Designing a nanobody against arsenate reductase

The target is arsenate reductase from Nonomuraea: MEIWINPACSKCRSALSVLDAEAAEYTVRRYLDDPPDEAEIREVLTRLGLEPWDIARTGEARAAELGMDAWPRDAQTRDRWICALAEHPILIQRPIITADDGSAVIGRSEEAVRDALSRPSPGDAGA

The starting binder is a nanobody: EVQLVESGGGVVQPGGSLRLSCVASRIGYRLEFMAWYRQTPGNQRDWLATIISGDIQIYADSVKGRFTVSRDNAKNTVYLQMNSLRPEDTALYYCRDSSRNYWGQGTLVTVSS

Predicted structure:
């Protein structure tokens, strides 16, 4: 399990507290310091079952500078959205939790974080 | 293969303080996702505090304001400073590397008059 965090974000710290309360095994990615490339963003969108505009923080100043509110949300613009997320990782919604079963969630509620924890790992067969 | 060794446990009066240490056996071991837990007999381990990269600290509500986690990478050590100790803080205290699921053997803290 990997969690993409901004440590300054209260939702990220809340997600970590849930993971630790359950003694979950995880790694941390500080995605603003170690940004995902376009390939990683495509993979995480597949794991989430979401589109790039579903995980874009369009309230950010960078989104306004790019005029993202005027961008279509369709197949022709999908790559443009992905490119913007890779170039400006501040635009990526957080935290993102990638579970060991190949799924992912946006961990902005305790329910979402616990849903990721309920998913079995391939190596977690239990005695 | 890394061993985590806790120390600093002992007997203290209510209202007292203790500082626990957790030392990793391998020099250069990354202490990025280190946590403290405690356990009383017959109960599950309770999470207390976590320290992650960038010295960001996260606390369980039960200990917030009383306990402080810190890290000294030069000494391969994580600390738990425990203040305003209460009888209900009596437990076996463990450190954990959350990313590798390594646990120490624990250090006993007893809070009694």
């Amino acid at each position: 399990m990997e969690i993409w965090i901004n440590p300054a974000c209260s939702k990220c710290r809340s997600a970590l507290s849930v993971l630790d309360a359950e003694a979950a095994e995880y790694t941390v990615r500080r995605y603003l310091d170690d940004p995902p490339d376009e390939a990683e963003i495509r993979e995480v969108l597949t794991r989430l079952g979401l589109e790039p505009w579903d995980i874009a923080r369009t309230g950010e100043a960078r989104a306004a500078e790019l005029g993202m509110d005027a961008w279509p949300r369709d197949a022709q613009t999908r790559d443009r959205w992905i490119c913007a997320l890779a170039e400006h990782p501040i635009l990526i919604q957080r935290p993102i939790i990638t579970a060991d079963d190949g799924s992912a969630v946006i961990g902005r509620s305790e329910e979402a974080v616990r849903d990721a924890l309920s998913r079995p790992s391939p190596g977690d067969a239990g005695a | 293969e890394v061993q985590l060794v806790e120390s600093g446990g002992g007997v203290v009066q209510p209202g007292g303080s203790l500082r626990l240490s957790c030392v990793a056996s391998r020099i250069g071991y990354r202490l990025e996702f280190m946590a403290w837990y405690r356990q009383t007999p017959g109960n599950q381990r309770d999470w207390l505090a976590t320290i992650i990269s960038g010295d960001i600290q996260i606390y369980a509500d039960s200990v917030k304001g009383r306990f402080t986690v810190s890290r000294d990478n030069a000494k391969n050590t994580v600390y738990l400073q425990m203040n305003s100790l209460r009888p209900e803080d009596t437990a076996l205290y463990y450190c954990r590397d959350s990313s590798r699921n390594y646990w120490g053997q624990g250090t006993l803290v007893t809070v009694s008059s």

The target site comprises helical Arg13, Leu16, Ser17, Asp20 and Ala21, strand residues Ile5, Thr27, Val28 and Arg30, and loop residues Pro7 and Ala23 through Tyr26. Numbering is sequential along each chain, without an antibody scheme. All structures and outcomes are computed, and none has been tested experimentally. Each mutant is built on and compared with the incumbent, the best design so far.

What follows from tyrosine in place of Ser53, which grazes target Arg30, plus tryptophan in place of Arg96, which hydrogen-bonds to the backbone of target Ala23 and Ala24? A steep decline in predicted binding. No reliable pose emerges. Tryptophan probably cannot reproduce arginine's bonds from the binder's CDR3 loop, though either swap could be responsible.

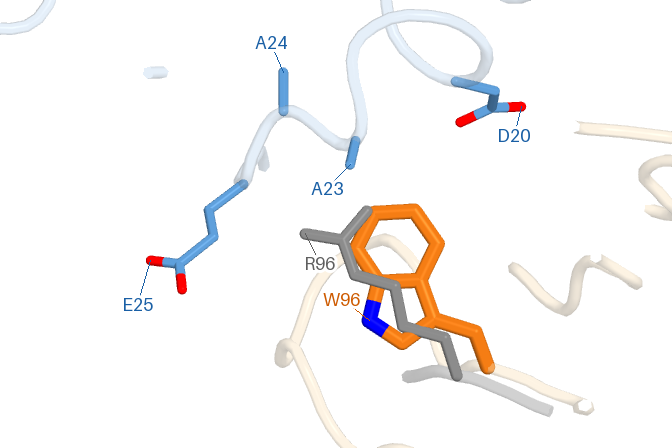
Tryptophan (orange) in place of Arg96 (gray), with target Asp20, Ala23, Ala24 and Glu25 (blue). Each close-up shows one of several predicted models, with close polar atoms joined by dashes; the text goes by what most predictions agree on, which may be fewer bonds.

In CDR2, Thr50 hydrogen-bonds to target Asp20. Is aspartate in place of Thr50 better, worse or the same? Far worse, by prediction. The binder cannot be placed confidently, plausibly because the two carboxylates repel.

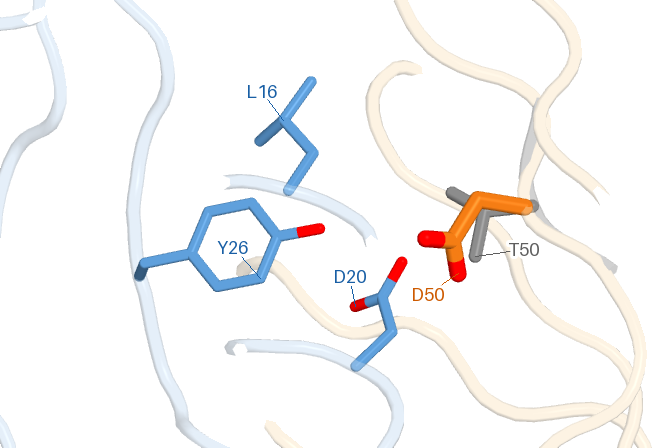
Aspartate in place of Thr50, overlaid on the earlier pose, with target Leu16, Asp20 and Tyr26.

In CDR1, Leu31 has no lasting target contact. Is a mutant with methionine in place of Leu31 worth synthesizing for tighter binding? Likely so: predicted binding improves, and it becomes the incumbent. Methionine makes no consistent contact either, so the contacts leave the gain unexplained.

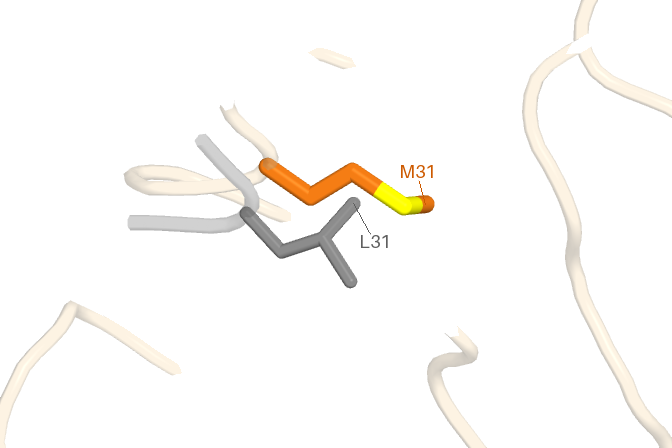
Methionine in place of Leu31, with no target residue near enough to draw.

In CDR3, Ser98 rests against target Tyr26. Is binding impaired by tyrosine in place of Ser98? Yes, severely, in the prediction. No dependable pose is found, suggesting too little room for a ring.

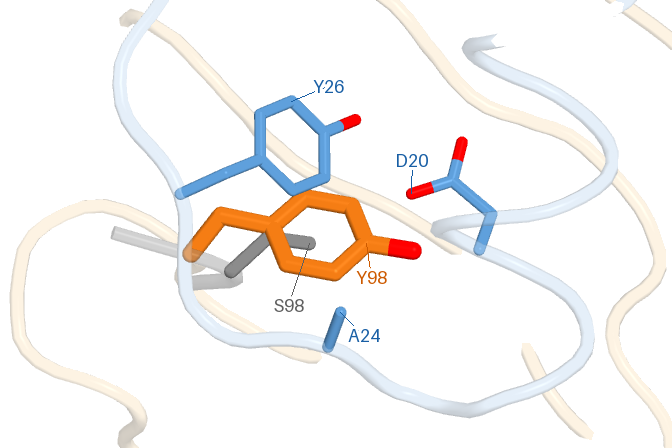
Tyrosine in place of Ser98, overlaid on the earlier pose, with target Asp20, Ala24 and Tyr26.

In CDR2, Ile56 touches target Pro7, and Ile58 touches target Leu16. Would valine in place of Ile56 and threonine in place of Ile58 alter binding? Yes, it is predicted to weaken. Val56 meets target Arg13, and Thr58 hydrogen-bonds to target Ser17. That bond may not repay the lost hydrophobic packing, but the swaps' effects cannot be separated.

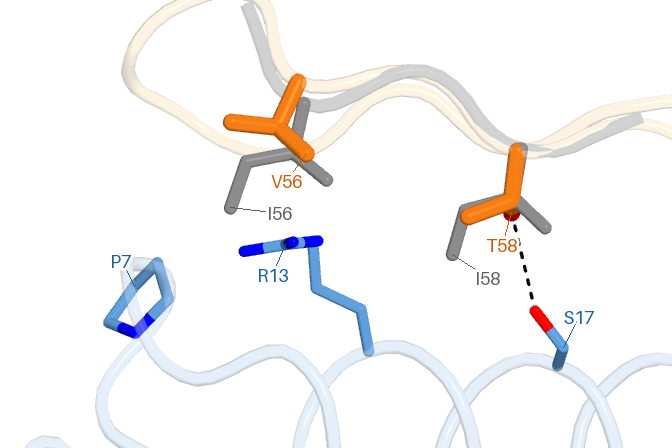
Valine and threonine in place of Ile56 and Ile58, old binder overlaid on the new pose, with target Pro7, Arg13 and Ser17.

What is the consequence of leucine in place of Gly54, which lacks steady target contact, plus arginine in place of Ser99, which brushes target Glu25, Tyr26 and Thr27? A large predicted decline. Leu54 finds no partner, while Arg99 reaches target Val28. The interface shifts: binder Phe33, Tyr37 and Ile52 gain contacts, but Ile52 and Ile58 leave target Leu16, and Ile56 leaves target Pro7. That disturbed packing may be the cost, whichever swap causes it.

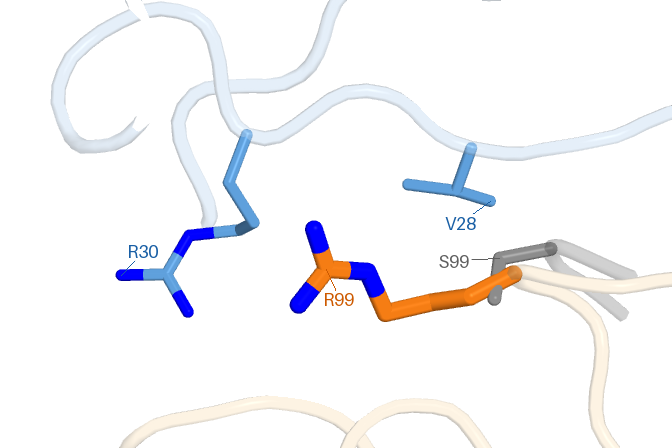
Arginine in place of Ser99, old binder overlaid on the new pose, with target Val28 and Arg30.

Binder Arg96 bonds to the backbone of target Ala23 and Ala24. Does tyrosine in place of Arg96 beat, trail or match the incumbent? It trails far behind in predicted binding. The pose is uncertain, probably because a rigid ring cannot replace arginine's flexible reach and multiple hydrogen-bond donors.

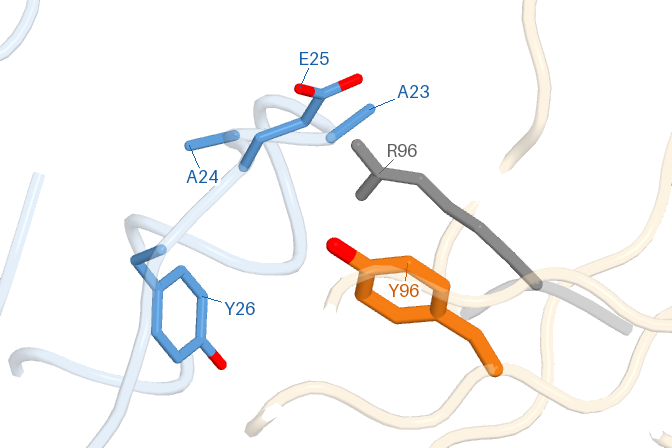
Tyrosine in place of Arg96, with target Ala23 through Tyr26.

Binder Ser53 grazes target Arg30, and Ile56 lies against target Pro7. Are glycine in place of Ser53 and leucine in place of Ile56 worth making together? Likely yes: computed binding improves, and both carry forward. Gly53 still grazes Arg30, while Leu56 lightly touches target Ile5, Pro7, Arg13, Leu16 and Arg30. Binder Ile52 gains packing with target Val28 and a backbone hydrogen bond to Arg30. Binder Gln57 gains a backbone bond to target Arg13, though Trp47 loses target Ala21. The pair may let CDR2 settle more snugly.

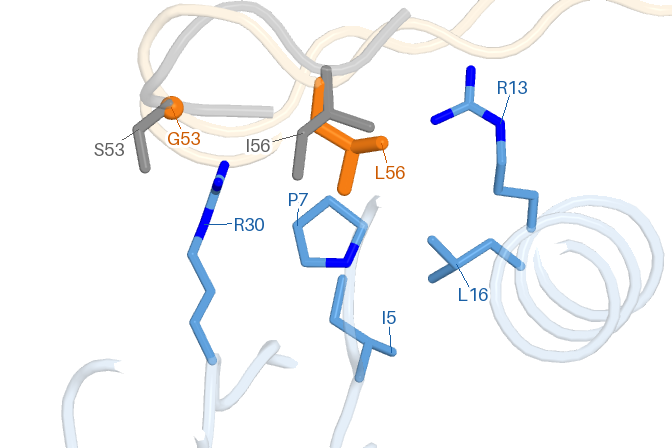
Glycine and leucine in place of Ser53 and Ile56, with target Ile5, Pro7, Arg13, Leu16 and Arg30.

Binder Ser99 skims target Glu25, Tyr26 and Thr27. Does tyrosine in place of Ser99 impair binding? Yes, as modeled. Tyr99 lies against target Tyr26 and Thr27, so the contacts alone do not explain the loss.

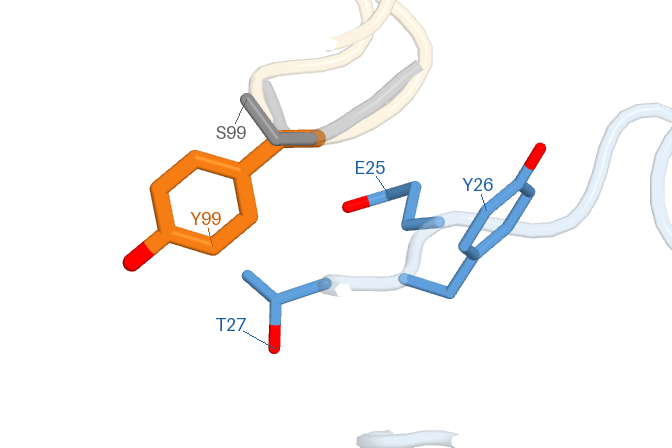
Tyrosine in place of Ser99, with target Glu25, Tyr26 and Thr27.

In CDR1, Phe33 presses against target Thr27 and Val28. Would valine in place of Phe33 make the nanobody bind differently? Yes, more strongly by prediction, and this mutant becomes the incumbent. Val33 contacts target Tyr26 and Val28, and Leu56 gains packing with target Arg13. Binder Ser98 stops packing against target Tyr26, although their backbones share a hydrogen bond. A less bulky side chain may fit this strand better.

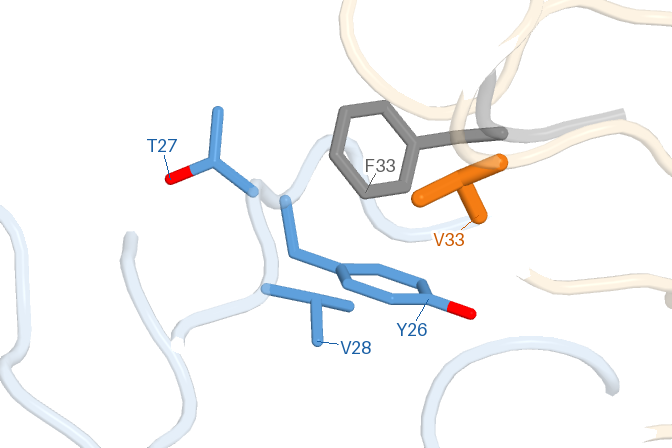
Valine in place of Phe33, with target Tyr26, Thr27 and Val28.

What comes of glutamate in place of Ser98, whose backbone pairs with that of target Tyr26? A sharp predicted decline. No convincing pose remains. The longer side chain may crowd the site, and target Asp20 may repel its charge.

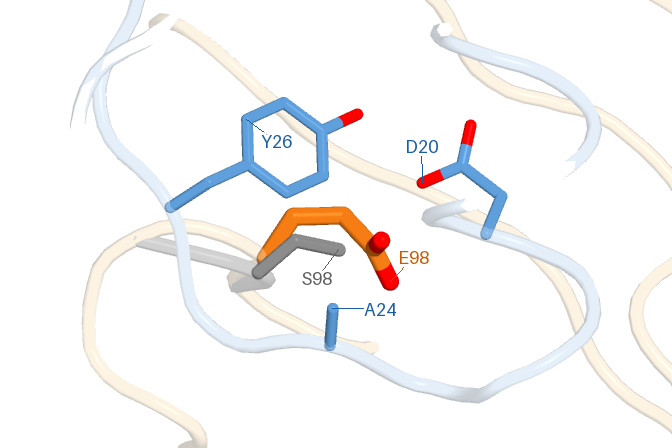
Glutamate in place of Ser98, overlaid on the earlier pose, with target Asp20, Ala24 and Tyr26.

Binder Val33 touches target Tyr26 and Val28, while Leu56 touches target Pro7 and Arg13. Is glutamine in place of Val33 with isoleucine in place of Leu56 better, worse or the same? About the same in predicted binding, so the incumbent stays. Gln33 hydrogen-bonds to the backbone of target Tyr26, and Ile56 meets target Pro7 and Leu16. Binder Asp55 gains target Pro7 while Ile52 loses target Val28, so gains and losses may cancel.

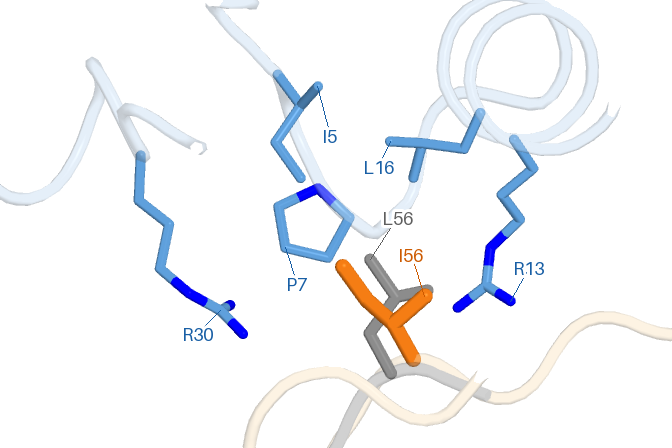
Isoleucine in place of Leu56, with target Ile5, Pro7, Arg13, Leu16 and Arg30.

On this incumbent, where Ser98 shares a backbone bond with target Tyr26, is tyrosine in place of Ser98 worth synthesizing? No, it is expected to bind far worse. Tyr98 hydrogen-bonds to target Asp20 and touches Tyr26, but the backbone pairing is gone, perhaps displaced by the ring.

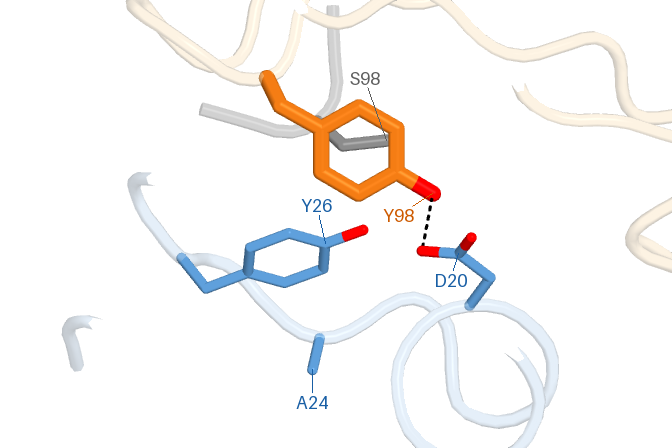
Tyrosine in place of Ser98, with target Asp20, Ala24 and Tyr26.

Is binding impaired by isoleucine in place of Val33, which sits against target Tyr26 and Val28? No, predicted binding is roughly preserved, and the incumbent stays. Ile33 keeps both contacts and adds target Thr27, suggesting room for an extra carbon but little reward.

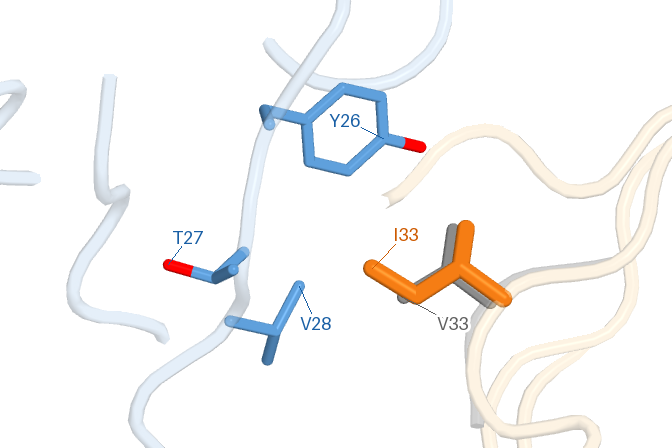
Isoleucine in place of Val33, with target Tyr26, Thr27 and Val28.

Binder Ile58 leans on target Arg13 and Leu16. Would proline in place of Ile58 change binding? Yes, modeled binding weakens. Pro58 only skims the helix, Gln57 loses its backbone bond to target Arg13, and Val33 loses target Val28, though Leu56 gains target Leu16. Proline probably offers too little reach and constrains the neighboring backbone.

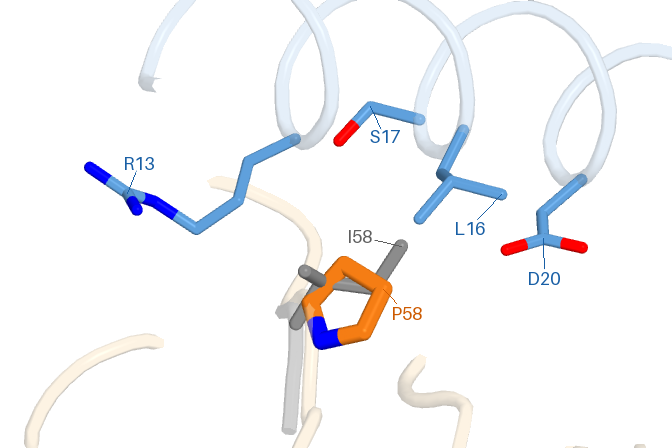
Proline in place of Ile58, with target Arg13, Leu16, Ser17 and Asp20.

What is the effect of methionine in place of Ser99, which brushes target Glu25, Tyr26 and Thr27? Essentially none is predicted, and serine stays. Met99 rests on target Thr27 while Val33 loses target Val28, possibly an even trade.

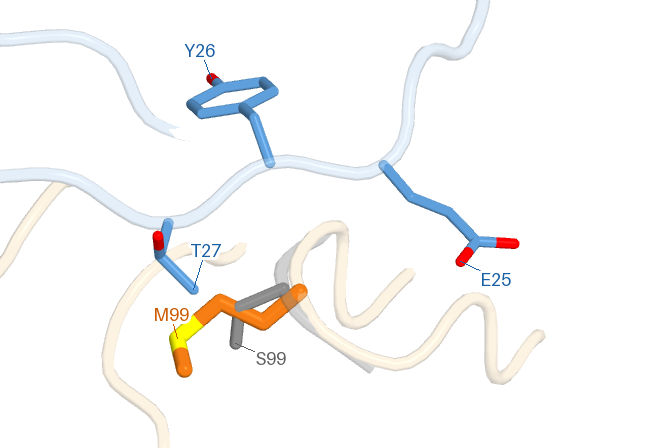
Methionine in place of Ser99, with target Glu25, Tyr26 and Thr27.

Binder Val33 contacts target Tyr26 and Val28. Is glutamine in place of Val33, alone, better, worse or the same? Predicted binding is about the same, and valine stays. Gln33 touches target Tyr26 and bonds to its backbone, perhaps offsetting the packing that Ile52 loses with target Val28 and Leu56 with target Pro7.

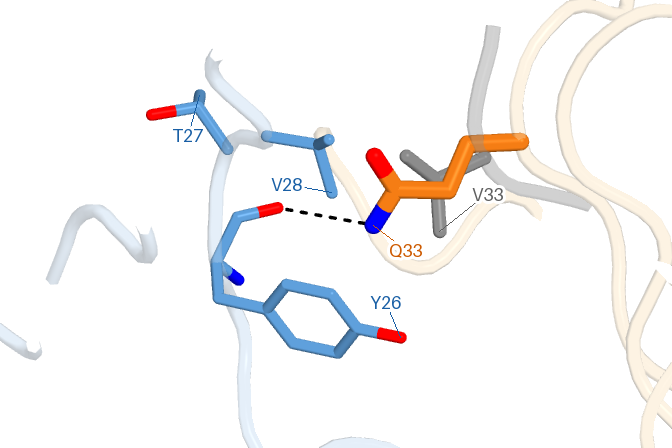
Glutamine in place of Val33, with target Tyr26, Thr27 and Val28.

The best design carries Met31, Val33, Gly53 and Leu56, has a confidently modeled interface, and is predicted to bind far better than the start: EVQLVESGGGVVQPGGSLRLSCVASRIGYRMEVMAWYRQTPGNQRDWLATIIGGDLQIYADSVKGRFTVSRDNAKNTVYLQMNSLRPEDTALYYCRDSSRNYWGQGTLVTVSS

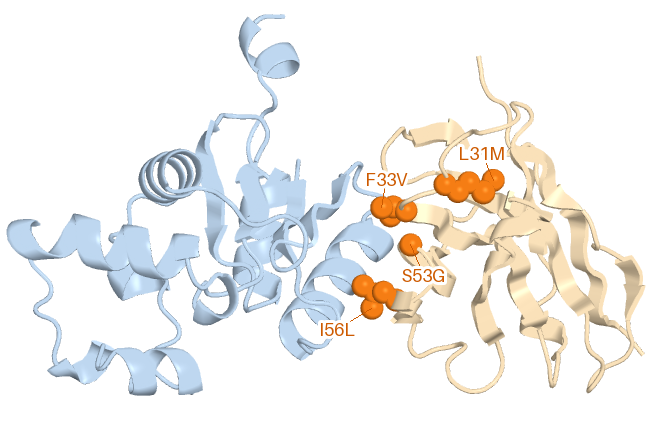
The final complex, target pale blue and binder pale orange, with side chains changed from the start as orange spheres.

The predictions favor keeping the binder's polar anchors: neutral Thr50 beside target Asp20, Arg96 reaching the backbone of target Ala23 and Ala24, and small Ser98 pairing with target Tyr26. Framework Tyr37 and Trp47 also meet target Asp20, and Asp55 forms a salt bridge with target Arg30, though these three go untested.

They also favor aliphatic side chains at binder positions 52, 56 and 58, covering target Pro7, Arg13, Leu16 and Val28, with Gly53 accompanying Leu56. At binder position 33, valine, isoleucine and glutamine fare alike, with valine ahead of phenylalanine, and Met31 helps for no evident reason. The predictions discourage an acid at binder position 50, aromatics at 96, larger side chains at 98, proline at 58 and tyrosine at 99.